Client: The target is an archaeal Tubulin/FtsZ GTPase domain-containing protein.

Target sequence: MSFQVKEPILVIGLGGIGSKLAIKAKDSLNSDCLLISNDEKDFTSGNPSVHVSTKGVVNPSVQLIRGSAYNVSDEIKSKIEEYSTIILMSNLAGKAGSAIAPVVSEMCKDKGLVSFAIMPFKYEKDRIFNSGISLKRIRENSKCTVVLDNDSLLESNPDLSPKTCYDIANSAIMHVVESIGSSEISNETNILTTSKAGQNIEDSLRDSLKMLYGNAPPNAVKRSMLYVVGGGNIPVGILNSITNITGGILNDANSQIDMSSTSEESKVVMLSSIQGMTKFDNYDPLGMIPQEDTLDWSTPDCSIDCKLDLYQLE

Starting minibinder: SEEEREEEEAELREMIKFLKEELEEMQEEFRMLMEDEDGEVSDEQEREFRREVEIKVKAIERLERLLEKF

Modelled complex:
Amino acid sequence: MSFQVKEPILVIGLGGIGSKLAIKAKDSLNSDCLLISNDEKDFTSGNPSVHVSTKGVVNPSVQLIRGSAYNVSDEIKSKIEEYSTIILMSNLAGKAGSAIAPVVSEMCKDKGLVSFAIMPFKYEKDRIFNSGISLKRIRENSKCTVVLDNDSLLESNPDLSPKTCYDIANSAIMHVVESIGSSEISNETNILTTSKAGQNIEDSLRDSLKMLYGNAPPNAVKRSMLYVVGGGNIPVGILNSITNITGGILNDANSQIDMSSTSEESKVVMLSSIQGMTKFDNYDPLGMIPQEDTLDWSTPDCSIDCKLDLYQLE
Amino acid sequence: SEEEREEEEAELREMIKFLKEELEEMQEEFRMLMEDEDGEVSDEQEREFRREVEIKVKAIERLERLLEKF
């Protein structure tokens, strides 16, 4: 099943990274945008915004921000009402992105919702669980989910700085955005992979595949879309090599190659639909536990005395 | 290998520690919010808070069961 973008389009940016992506995406698509954050520093003049107030709490938790987002639900719903397609941009490594994305995605389930999510680095251990839960929740409400894992960029290039990883991630996301109206995107989880720019295309493809296989086993890849950036001057022998690599590794019947002539620096950007479990399902411990371990609360023994009753602290 | 098992156990223990700390913090935040007489905690905000507690408690229980296998 594939998804097609229908106008009118709204791009929603959550938090810092998401807002920057949304502004770029609205310019590329010639669409409207909406910025949503608990931190007003994420807003820019001339772009509609919704502030999620945490009422002066310093360094609020993800859960407080998320709960506070419901206090502005009517405002958000009114601003999305006229649109057929919502493109949601979030950095799930960030507090604002991971907190607000699930709430906004629930409000968009009657829309053609396309969600882009950036996942945290492995060293951001306190962000892993929240990113996994948020990804699960936005996936349930989205027609299409596109996931890029910052940490998997380090598979081929372990010396990259966090800033460089975000620059690479943002560039890859923008290539998908630029292609979204002309490409079929699977309703399943789509993993976005790439490499640093300026490599020969064969090496960029290998780096992109290493990144992909850090996220999912090879037999879980159902379909791949390859965007060859800087392709106008690529020798035919290189194109033959790419076809042979994809034919040997990606199922040829389910693979497509598109060429882009808009970038000077060459690279591969790869969007792969996944059927089955990804590494991010392990970020949510409930996803690691067999299905017969349900949310049924008939089991008597619990190491935590905090079901639906709040602790009474006096 | 044994090194791999020890790393897996340590990761599970660390995740449980983070979840318990986060649960304590969010409960304190919510208690303070409920005690604020100017606070307008909506039904939706309270429901989301209770859902978050339920998820964390269930996650901790599952992780503790996984640890019993080590």

Consultant: All structures and binding effects here are computed, and none has been tested experimentally.

Client: What happens with Glu48 to Asn and Ala59 to Leu, in the binder's second helix?

Consultant: Predicted binding is reduced, and the mutant has no reliable placement. Glu48 lay against target Arg66, hydrogen-bonded to Tyr70 and formed a salt bridge with Arg137; Ala59 rested on target Pro285. Lost charge or added bulk could be responsible. The start remains the running best.

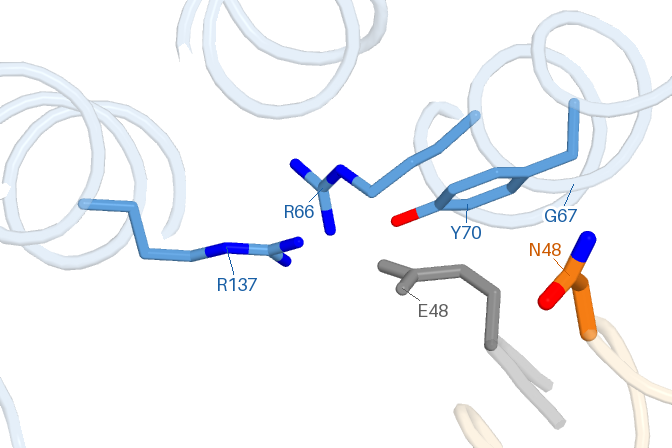
Glu48 to Asn near Arg66, Tyr70 and Arg137, with old side chain gray, new orange and target residues blue. Each close-up shows one of several predicted models, with close polar atoms joined by dashes; a bond that most other predictions lack is treated as absent in the text.

Client: Gln27 to Lys, in the first helix, with Glu52 to Ser?

Consultant: Predicted binding is unchanged. Position 27 gives up only a faint contact. Ser52 still meets target Gln63 but loses the salt bridges to Arg66 and Arg137. Binder Glu48 now pairs with Arg66, perhaps compensating.

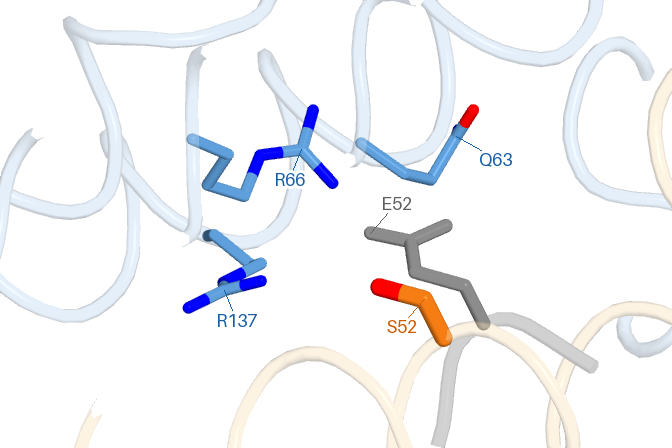
Glu52 to Ser near target Gln63, Arg66 and Arg137.

Client: Glu29 to Arg and Gln45 to Ser?

Consultant: This mutant comes out behind in the prediction, with no dependable docking. Glu29 hydrogen-bonded to the backbone and side chain of target Ser61, while Gln45 bonded to target Asn71. Arginine may fit poorly, or serine may fall short.

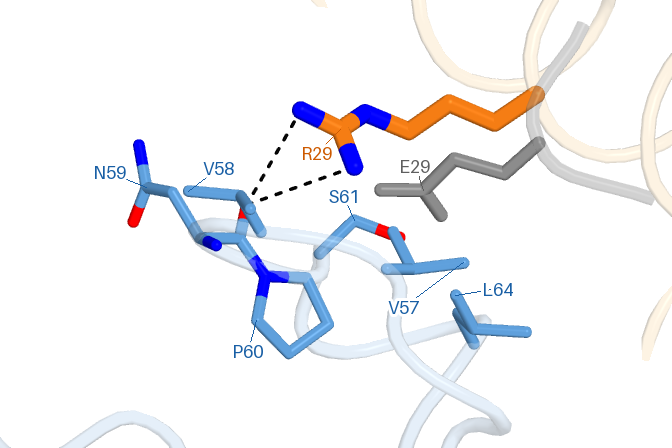
Glu29 to Arg near target Ser61 and Leu64.

Client: Glu29 to Gln with Leu63 to Lys?

Consultant: The prediction is level. In a shifted pose, Gln29 keeps the bonds to target Ser61 and adds one to the Asn59 backbone, suggesting that hydrogen bonding matters more here than charge. Lys63 only grazes target Pro285, where leucine packed.

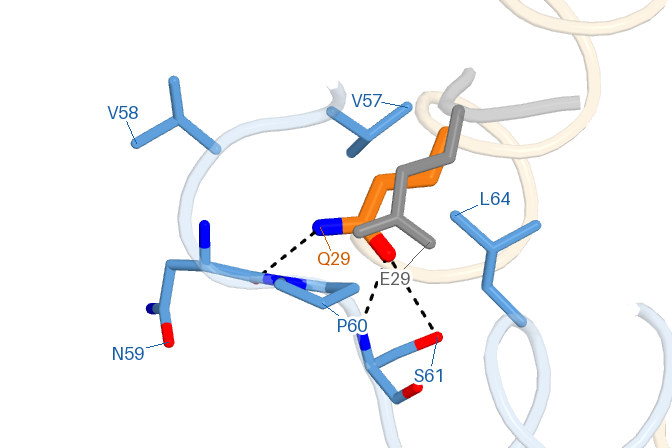
Glu29 to Gln near target Asn59, Ser61 and Leu64.

Client: Gly39 to Trp, in the binder's loop, and Glu61 to Val?

Consultant: Predicted binding stays put. Tryptophan settles against target Thr54 and Lys55, while the shorter valine mostly withdraws from target Cys302. The effects may cancel, or both be small.

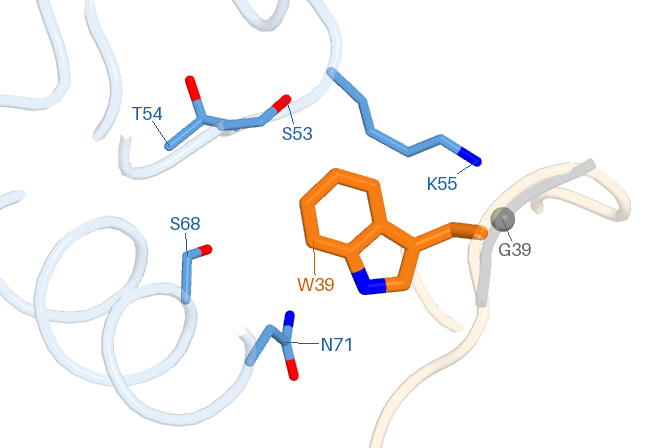
Gly39 to Trp near target Thr54 and Lys55.

Client: Phe30 to Leu with Arg50 to Gln?

Consultant: Predicted binding is about the same. Phe30 packed against target Leu310 and Arg50 brushed it; neither replacement holds a contact. As the binder moves, its Glu25 and Leu33 reach target Ser61 and Leu64, while Glu48 loses its bond to Tyr70.

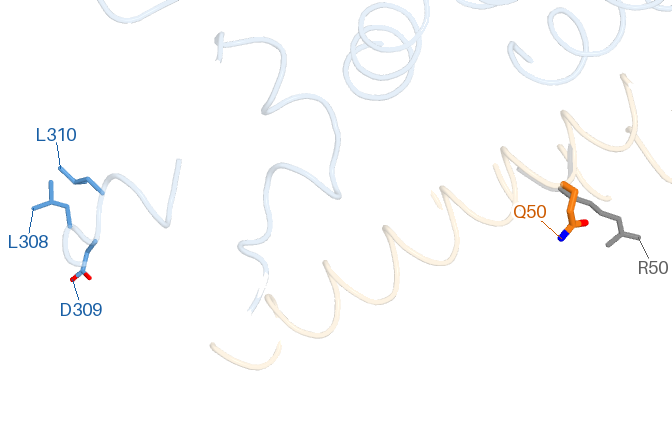
Arg50 to Gln near target Leu308 and Leu310.

Client: Leu19 to Met and Arg50 to Met?

Consultant: The mutant ties with the running best in the prediction. Met19 provides hydrophobic packing against target Phe129, as leucine did. Met50 finds no lasting partner, and a shift again breaks Glu48's bond to target Tyr70.

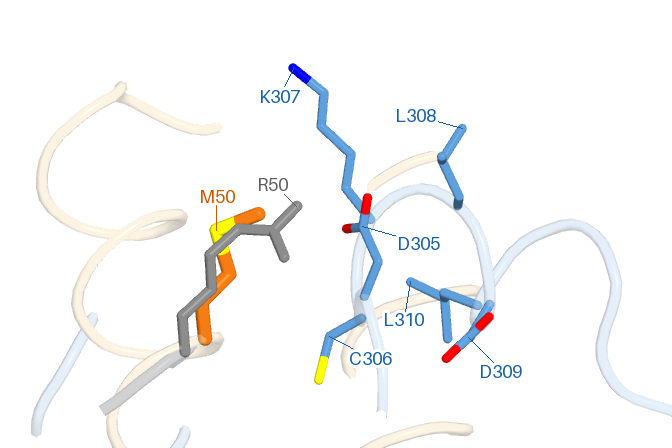
Arg50 to Met near target Leu308 and Leu310.

Client: Glu29 to Asp with Arg50 to Lys?

Consultant: Predicted binding is unchanged. With the pose adjusted, the shorter acid still hydrogen-bonds to target Ser61 and touches Leu64. Lys50 merely skims target Asp301 and Ile304.

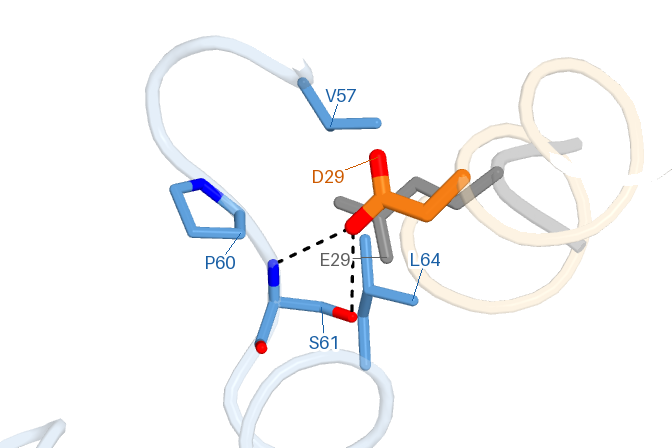
Glu29 to Asp near target Ser61 and Leu64.

Client: Glu29 to His and Ala59 to Tyr?

Consultant: The pair comes out behind in the prediction, and its position on the target is uncertain. Histidine may not reproduce glutamate's bonds to target Ser61, or tyrosine may crowd target Pro285. Both mutants enlarging Ala59 have lost ground, but each carried another substitution.

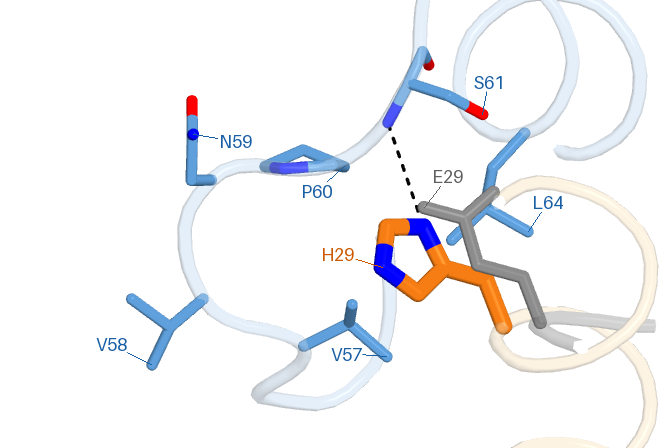
Glu29 to His near target Ser61 and Leu64.

Client: Glu52 to Asn with Arg62 to Lys?

Consultant: Predicted binding holds steady. Asn52 replaces the salt bridges with a hydrogen bond to target Arg66. Position 62 leaves target Ile289 to lie against Pro285 and bond to its backbone.

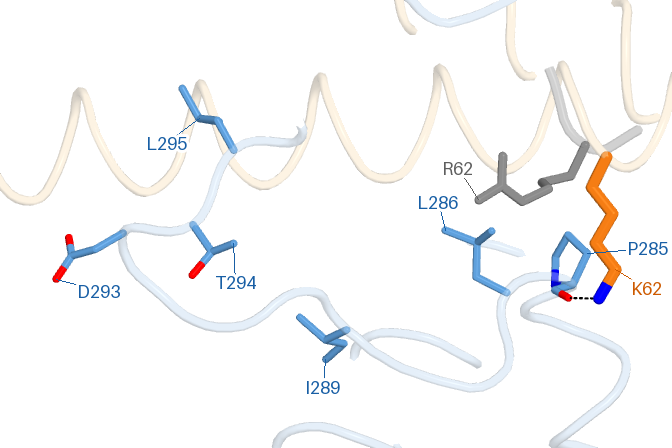
Arg62 to Lys near target Pro285 and Ile289.

Client: Glu22 to Gln and Lys58 to Met?

Consultant: There is no clear change in predicted binding. Position 22 trades a hydrogen bond with target Asn130 for one with the Asp126 backbone. Met58 keeps lysine's contact with target Trp297 and adds Leu286, without evident benefit.

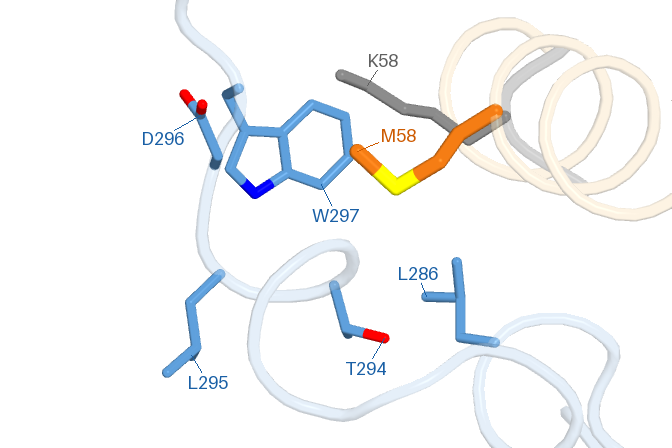
Lys58 to Met near target Leu286 and Trp297.

Client: What about Glu22 to Gln with Arg50 to Asp?

Consultant: The prediction is again level. Gln22 now only brushes target Asp126, and Asp50 has no stable contact, so position 50 appears indifferent even to charge reversal. The pose shifts, bringing binder Met15 onto target Phe129 and taking Glu14 off Lys125.

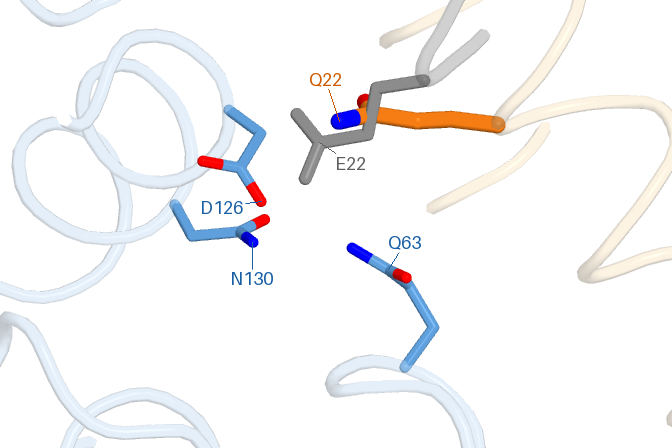
Glu22 to Gln near target Asp126 and Asn130.

Client: Ile55 to Glu and Leu66 to Met, both in the second helix?

Consultant: This mutant comes out far ahead in the prediction and becomes the running best. Ile55 hardly reached target Phe129 and Ile133, whereas Glu55 forms a salt bridge with Arg137 and lies against Leu286. Met66 meets target Met288, where leucine had no steady partner.

The binder also shifts, gaining contacts through Met15, Glu25 and Leu33, though these appeared earlier without a net gain. Charge pairing with target Arg137 is a plausible cause, but the methionine may contribute too.

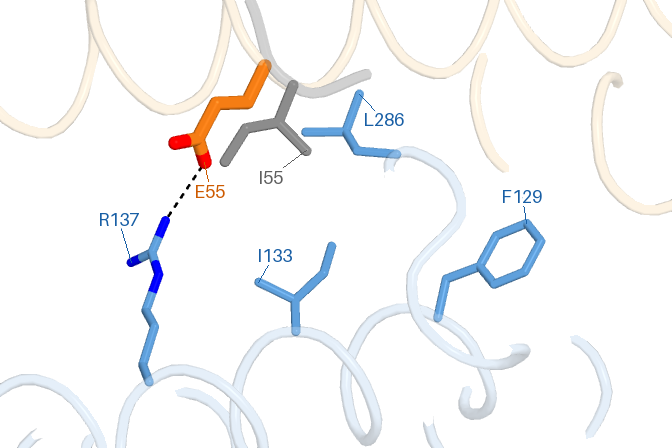
Ile55 to Glu near target Phe129, Ile133, Arg137 and Leu286.

Client: On that design, Met26 to Ile with Lys56 to His?

Consultant: Predicted binding is improved, making this the running best. Ile26 keeps methionine's contact with target Gln63. Lys56 had only grazed that residue, but the histidine ring packs against both it and Phe129. With another shift, binder Met15 reaches target Pro285, Ala59 reaches Phe129 and Arg51 rests against Arg137. Closer packing probably helps, though neither substitution can take sole credit.

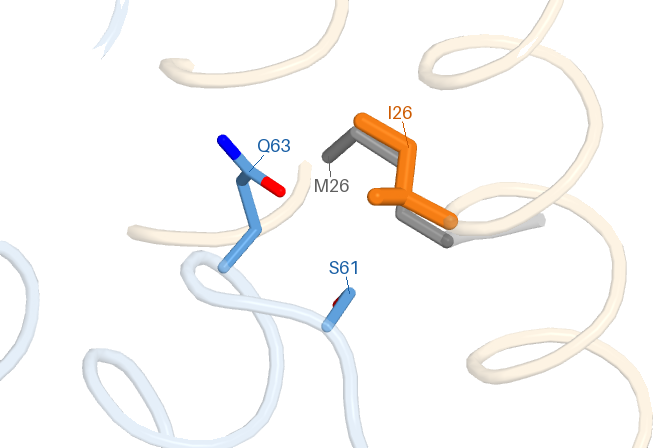
Met26 to Ile near target Ser61 and Gln63.

Client: Glu52 to Ile and Glu54 to Ala?

Consultant: Predicted binding is sharply reduced, so the running best stands. Ile52 still touches target Gln63 but cannot pair with Arg66 or Arg137. Position 54 has no steady contact before or after. The pose moves, costing packing by binder Met15, Glu22 and Glu25, although Glu48 and Arg51 gain polar contacts.

Serine and asparagine were tolerated at 52 in the starting design, so lost charge alone may not explain this. A branched hydrophobic group may suit the arginines poorly, or this pose may depend more on the acid. Ala54 could also play a part.

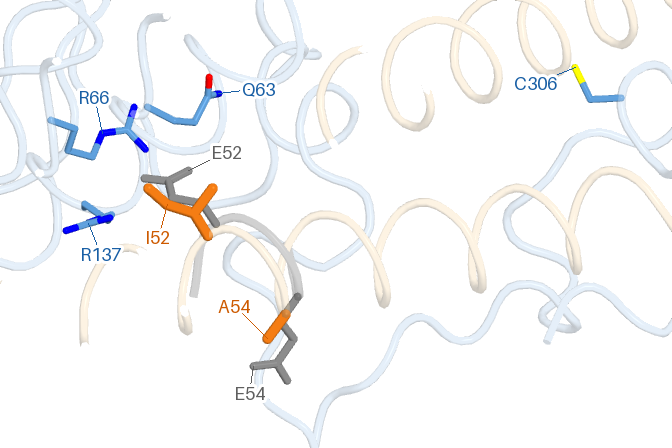
Glu52 to Ile and Glu54 to Ala, with target Gln63, Arg66, Arg137 and Cys306.

Client: Glu46 to Arg with Lys58 to Met?

Consultant: Predicted binding is unchanged, and neither substitution is kept. Position 46, previously without a steady partner, just skims target Gln312 and Glu314. In a shifted pose, Met58 retains target Leu286 and adds Trp297, again without evident benefit.

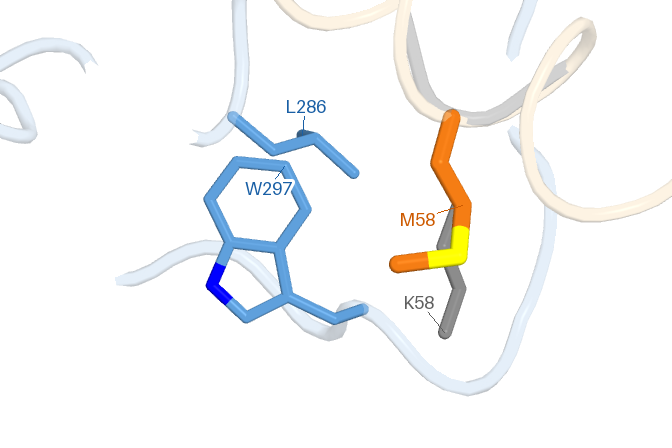
Lys58 to Met near target Leu286 and Trp297, with the old binder superimposed on the new pose.

Client: Which design is best overall?

Consultant: The one carrying Met26 to Ile, Ile55 to Glu, Lys56 to His and Leu66 to Met. It comes out far ahead of the start in the prediction, with a confidently modeled interface, although the Met66 contact does not persist.

Final sequence: SEEEREEEEAELREMIKFLKEELEEIQEEFRMLMEDEDGEVSDEQEREFRREVEEHVKAIERLERMLEKF

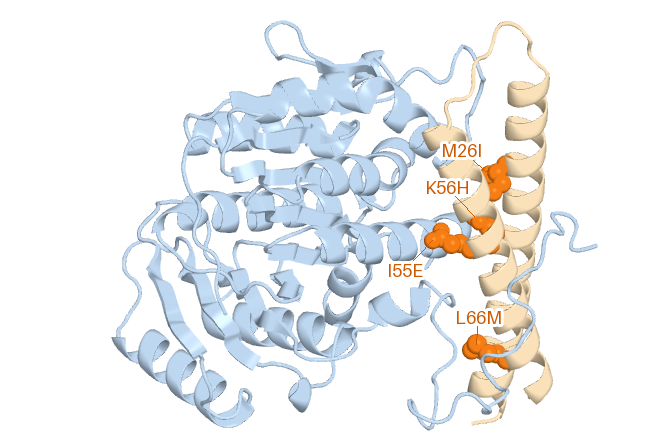
The final complex, target pale blue and binder pale orange, with side chains that differ from the start as orange spheres.

Client: What does this target want from a binder?

Consultant: The predictions favor acids at binder positions 48, 52 and 55, facing target Arg66 and Arg137. They favor packing around target Gln63, Phe129 and Pro285, supplied by Met15, Leu19, Ile26, His56, a small Ala59 and Leu63. Position 29 suits Glu, Gln or Asp, each able to hydrogen-bond to target Ser61, while binder Ser42 and Gln45 bond to target Asn71. Position 50 tolerates varied chemistry, and extra hydrophobic contact at 58 brings no evident gain.

The substitutions to avoid, each seen only as part of a pair, are Arg or His at 29, Ser at 45, Asn at 48, bulky residues at 59, and Ile at 52 together with Ala at 54.